Ranking variants of a minibinder against a Dialister protein

The target is a flavodoxin-like domain-containing protein from Dialister.

Target sequence: MKILTVYFSKTGHTKAIAEMIHKAVGGELGEIRTKRSYAPSYGMAVLQGGLEQLRKSLPELAEMPETAEYDVIFVGSPVWWFTLTPAVKSFISKAEWKGKRIYPFFTSGGQPGKTANDFKRLLEDKGALVGSSLSVPYKRNLLQRPVDEIIRWAEKNKCKE

Starting minibinder: GLSPMELLAIEFFAKVRDALKSGKSEEEQDKIIVDDLFRLMKKYGFSEDEIIYVVQGEDENSPPQIVREVKLLAELHNSLLAELN

The structures and binding outcomes described here are all predicted, not measured.

The first mutant is F13L+D30Y. In the binder, Phe13 on helix 1 rests against the target's Trp81, and Asp30 on helix 2 forms a salt bridge with the target's Arg55. Predicted binding is greatly reduced, and no reliable complex emerges. Losing aromatic packing, the charge pair or both could be responsible.

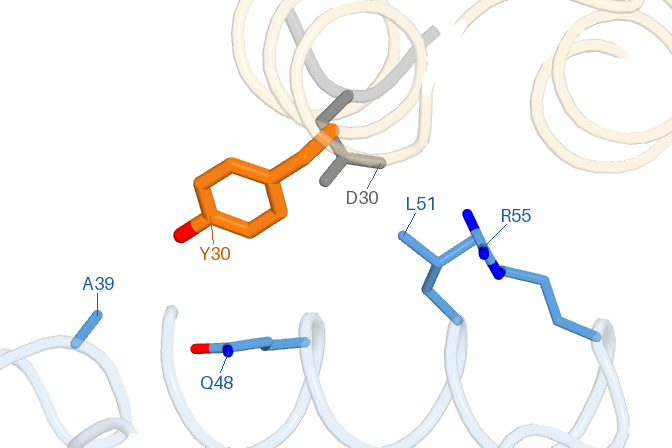
D30Y is shown with the old side chain in gray, the new one in orange, and target residues Ala39, Gln48, Leu51 and Arg55 in blue. In every panel, a dashed line is a polar contact in that particular model; the text counts only contacts that most of the models share.

I33T+L73A changes Ile33 on helix 2, which touches the target's Leu47 and Leu51, and Leu73 on helix 4, which grazes the target's Phe82. This pair reduces predicted binding. Thr33 keeps only Leu51, Ala73 has no lasting partner, and the binder's Val70 leaves Phe82. Smaller side chains probably cover these hydrophobic patches less well, despite some new packing elsewhere.

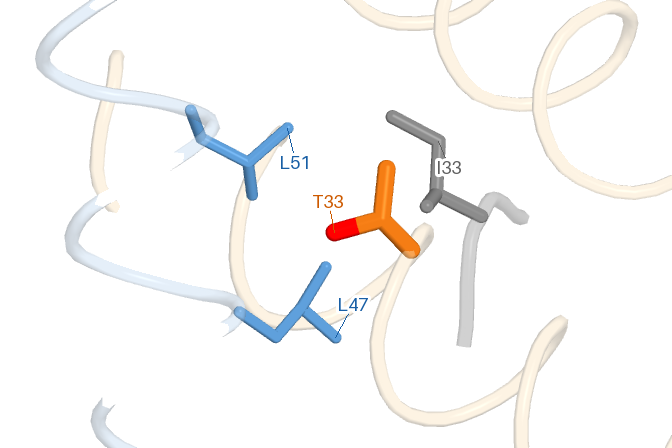
I33T appears beside target residues Leu47 and Leu51.

G57T adds a side chain on helix 3, where glycine skims the target loop of Gly109, Gly110 and Gln111. Predicted binding is essentially unchanged, so the starting design stays. Thr57 settles against Gly109, apparently fitting without adding much.

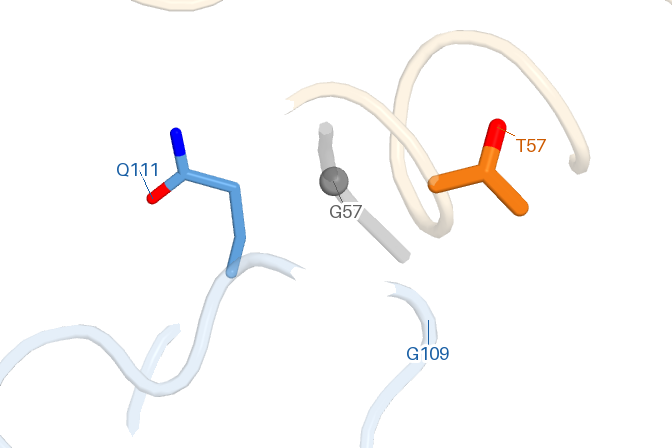
G57T is drawn with target residues Gly109 and Gln111.

In E26V+A74K, the outgoing Glu26 on helix 2 lies against the target's Arg55, and Ala74 on helix 4 against its Phe82. Predicted binding is improved, and this becomes the best design so far. Val26 and Lys74 keep the same partners, while the binder's Glu58 gains packing with the target's Lys139. Lysine's long carbon chain may cover an aromatic ring better than alanine can, but either swap could supply the benefit.

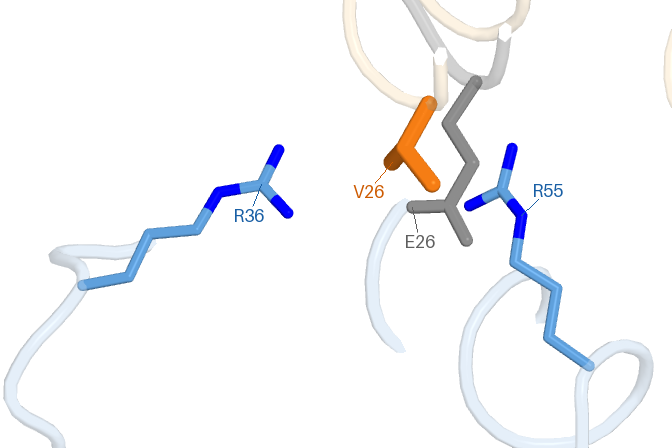
E26V is shown near target residues Arg36 and Arg55.

L37F+D59V alters two light contacts: Leu37 on helix 2 brushes the target's Met44 and Leu47, and the loop residue Asp59 brushes its Gly110, Gln111 and Lys139. Here predicted binding is reduced. Phe37 presses more fully on both partners, and Val59 meets Gln111. The added packing may not repay the removal of a negative charge near Lys139, though the swaps cannot be judged separately.

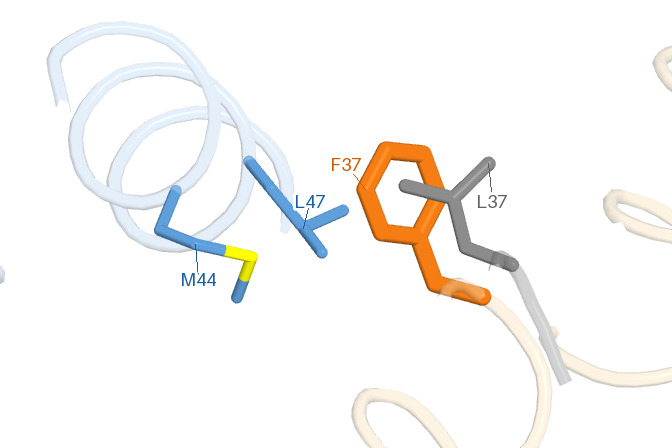
L37F appears with target residues Met44 and Leu47.

L20F+K74W replaces Leu20 on helix 1, which sits against the target's Leu54 and Arg55, and Lys74, which lies on its Phe82. Predicted binding is sharply reduced. On the target, Phe20 additionally reaches Leu51 and Trp74 reaches Lys114, but Leu47 and Lys139 lose their packing with the binder's Ile33 and Glu58. One or both rings may push the surfaces out of register.

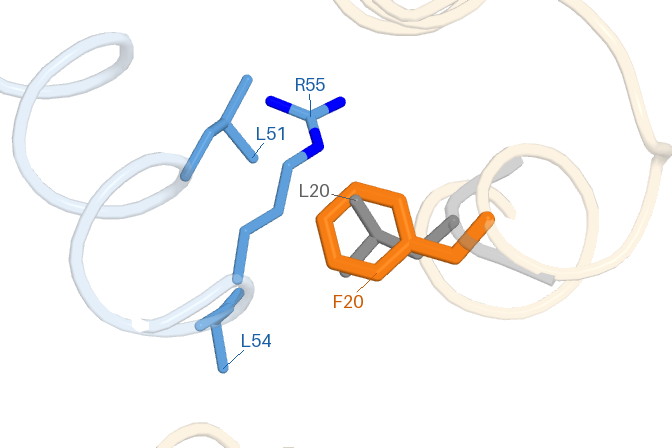
L20F is drawn among target residues Leu51, Leu54 and Arg55.

L80V shortens a helix 4 residue that touches the target's Leu54. The swap reduces predicted binding. Val80 still reaches Leu54, but the binder's Ile33 loses the target's Leu47. Valine is shorter than leucine and less suited to helices, which might shift the fit.

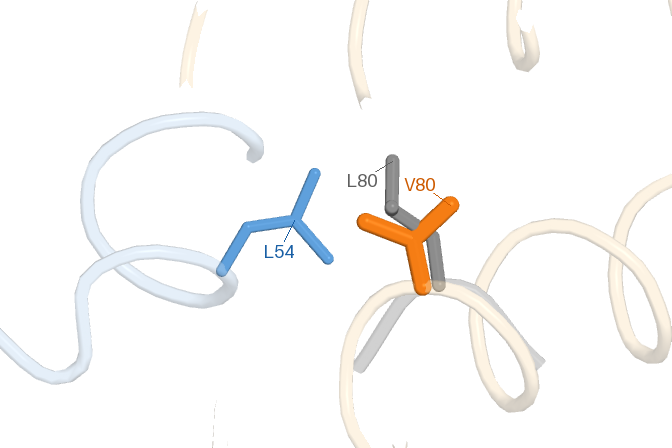
L80V is shown beside the target's Leu54.

L20K puts a charge where Leu20 meets the target's Leu54 and Arg55. Predicted binding is greatly reduced, and the binder can no longer be placed with confidence. The likely cost is burying a charge at a hydrophobic contact, next to an arginine that is also positive.

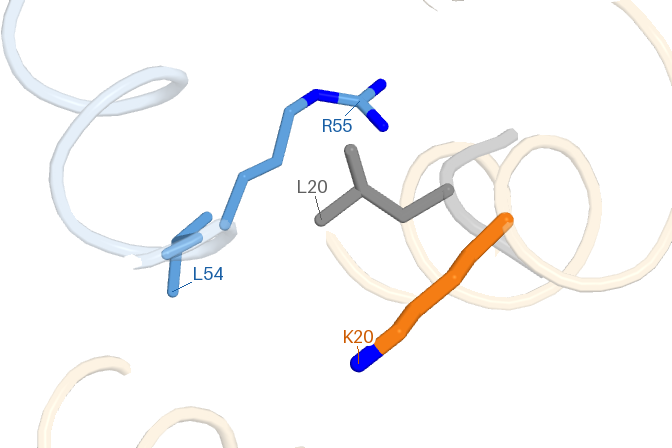
L20K appears with target residues Leu54 and Arg55.

Q56H+L84T changes Gln56 on helix 3, which contacts the target's Gly109, and Leu84 on helix 4, which contacts its Leu54. Predicted binding is about the same, and neither swap is kept. His56 hydrogen bonds to the target's Tyr42 and, backbone to backbone, to Gly109, while Thr84 bonds to the Leu54 backbone. New hydrogen bonds often just replace bonds to water, which may explain the even result.

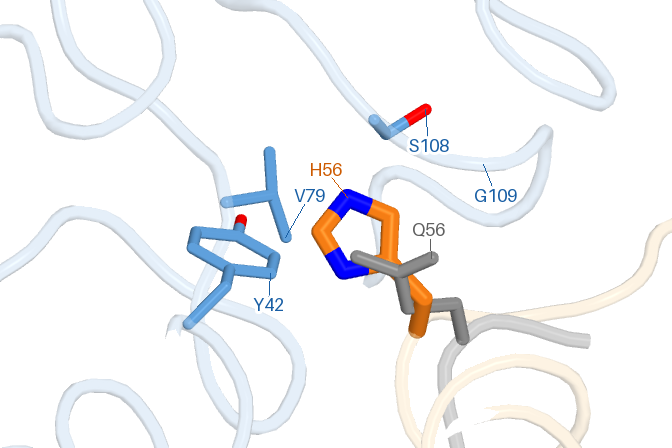
Q56H is drawn with target residues Tyr42, Val79, Ser108 and Gly109.

N78Y replaces a helix 4 asparagine that has no consistent contact with the target. This improves predicted binding, and the swap is carried forward. Tyr78 lies against the target's Phe82 and Lys114, although the binder's Glu58 loses its packing with the target's Lys139. The ring probably extends the interface onto surface that asparagine could not cover.

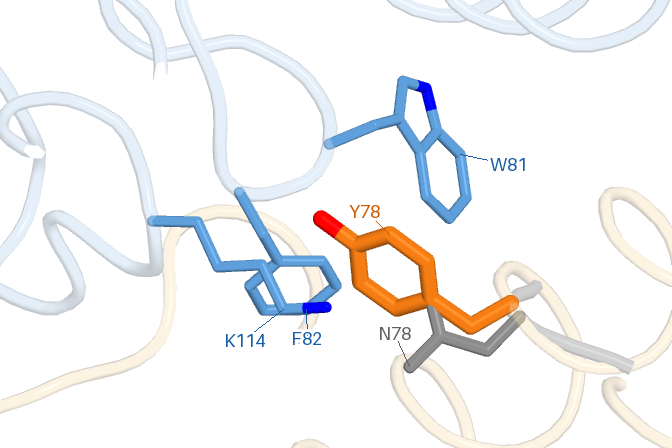
N78Y is shown with target residues Trp81, Phe82 and Lys114.

E58A trims the loop residue Glu58, initially salt-bridged to the target's Lys139 but now only loosely touching it and the stretch from Gly109 to Gln111. Predicted binding is improved, so alanine stays. Ala58 makes little contact itself, but the binder's Gln56 gains the target's Val46 and a hydrogen bond to its Val79 backbone, and the binder's Gly57 backbone bonds to Lys139. Removing the glutamate seems to let its neighbors settle closer.

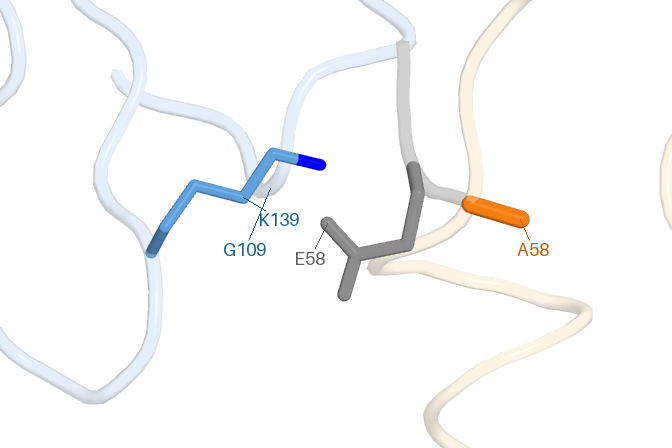
E58A appears near target residues Gly109 and Lys139.

L81K changes a helix 4 leucine that touches the target's Leu54 and Lys56. With predicted binding roughly unchanged, leucine is retained. Lys81 keeps Lys56, loses Leu54 and approaches the target's similarly charged Lys89. The contacts do not explain why this is tolerated.

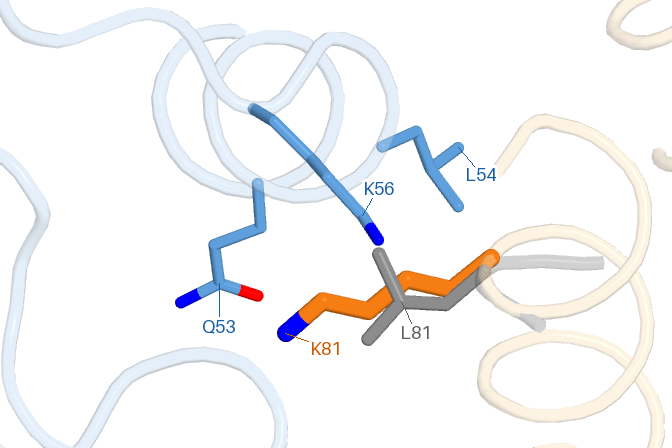
L81K is drawn with target residues Gln53, Leu54 and Lys56.

E48M+V70R replaces Glu48 on helix 3, hydrogen bonded to the target's Ser41, and Val70 on helix 4, resting on its Phe82. The result is improved predicted binding, and both swaps join the best design so far. On the target, Met48 covers Gly43 and Arg70 spans Phe82 and Gln111. The binder's Asp59 and Glu60 also engage Gln111, and its Ile52 gains the target's Val46. This broader contact plausibly helps, though neither swap can be credited alone.

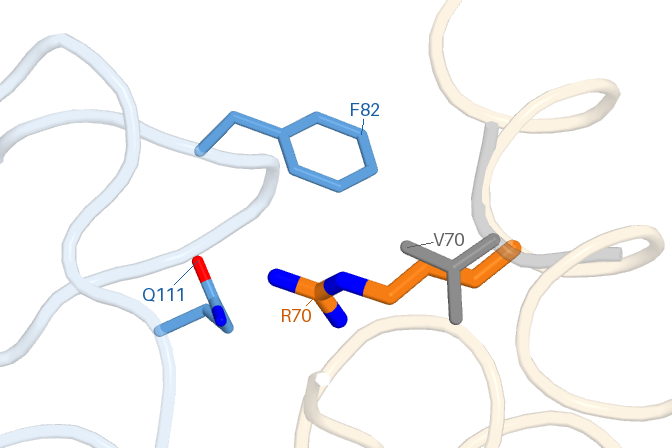
V70R is shown with target residues Phe82 and Gln111.

F38Y adds a hydroxyl to a helix 2 ring that now only grazes the target's Met44. Predicted binding is effectively unchanged, and the swap is dropped. Tyr38 makes the same faint contact, suggesting that the hydroxyl finds nothing useful to do.

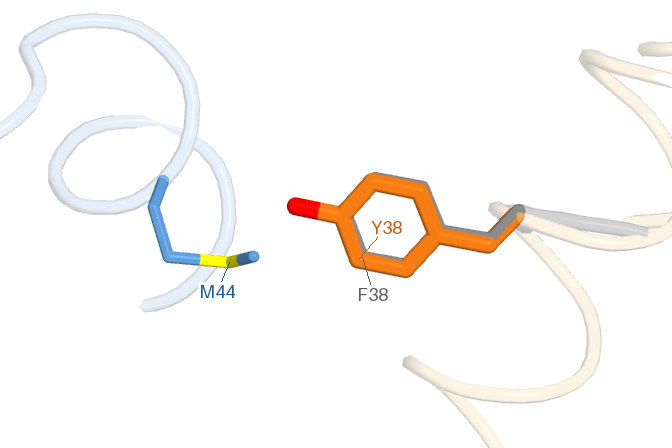
F38Y appears beside the target's Met44.

G57W replaces the binder glycine whose backbone now bonds to the target's Lys139. Predicted binding is reduced. Trp57 touches the target's His13, Tyr42, Ser108 and Gly109, but the backbone bond disappears and the binder's Gln56 stops packing against Tyr42. Since threonine is tolerated here in the starting design, the trouble is probably tryptophan's bulk, or the tighter fit this region has acquired.

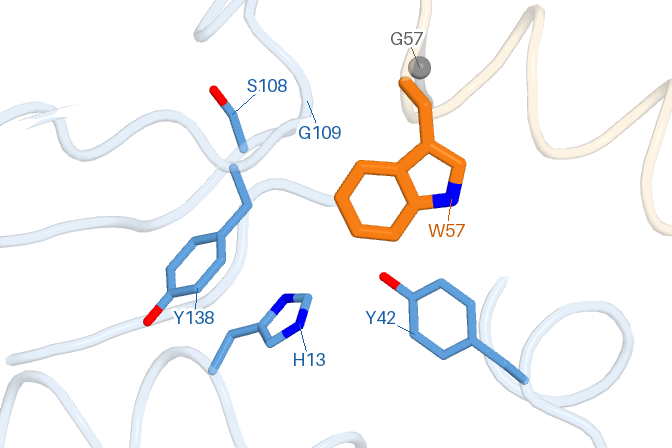
G57W is drawn among target residues His13, Tyr42, Ser108, Gly109 and Tyr138.

I52Y changes a helix 3 isoleucine nestled against the target's Tyr42, Gly43 and Val46. The mutant shows reduced predicted binding. Tyr52 keeps only Tyr42, and the binder's Gln56 loses both its packing and its hydrogen bond with that residue. The longer ring likely fits poorly and disturbs its neighbor.

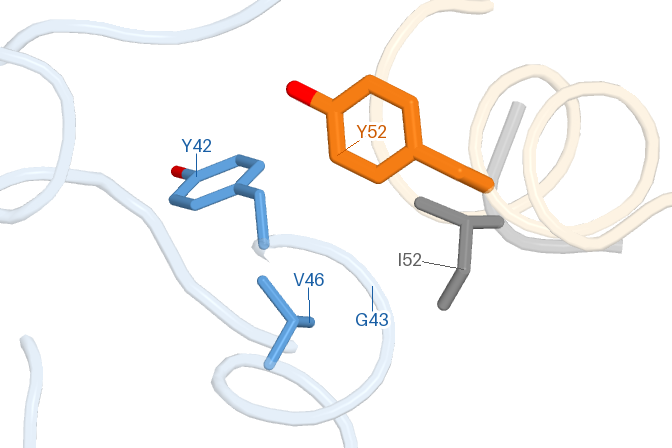
I52Y is shown with target residues Tyr42, Gly43 and Val46.

The best design overall carries E26V+E48M+E58A+V70R+A74K+N78Y. Its predicted binding is greatly improved over the start, and its interface is modelled with confidence.

Final sequence: GLSPMELLAIEFFAKVRDALKSGKSVEEQDKIIVDDLFRLMKKYGFSMDEIIYVVQGADENSPPQIVRERKLLKELHYSLLAELN

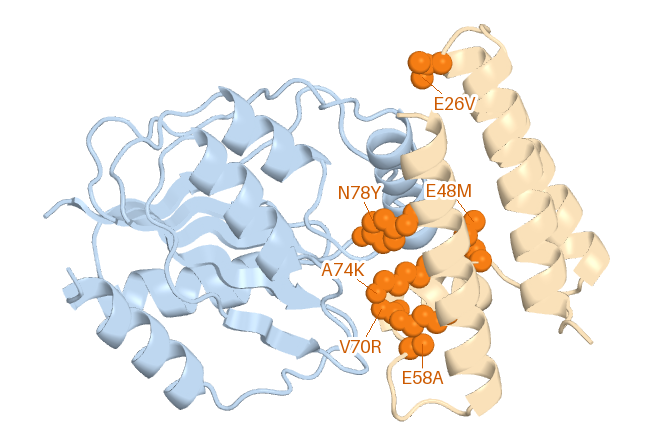
The whole final complex shows the target in pale blue, the binder in pale orange, and side chains that differ from the start as orange spheres.

Against this target, the predictions favor hydrophobic coverage of the helix bearing Leu47, Leu51 and Leu54, supplied by the binder's Phe12, Leu20, Ile33 and Leu80. They favor keeping Phe13 on the target's Trp81 and Asp30 paired with its Arg55, though these are tested only together. Around the target's Phe82, an aromatic ring at binder position 78 has the clearest support, while the long Arg70 and Lys74 each belong to a successful pair of swaps. Near the target's Tyr42 and Gly109, the preferred binder has isoleucine at 52, a hydrogen-bonding residue at 56 and small residues at 57 and 58. The predictions disfavor a positive charge at binder position 20, a shorter side chain at 80, and large rings at 52 or 57, where extra bulk appears to cost neighboring residues their contacts.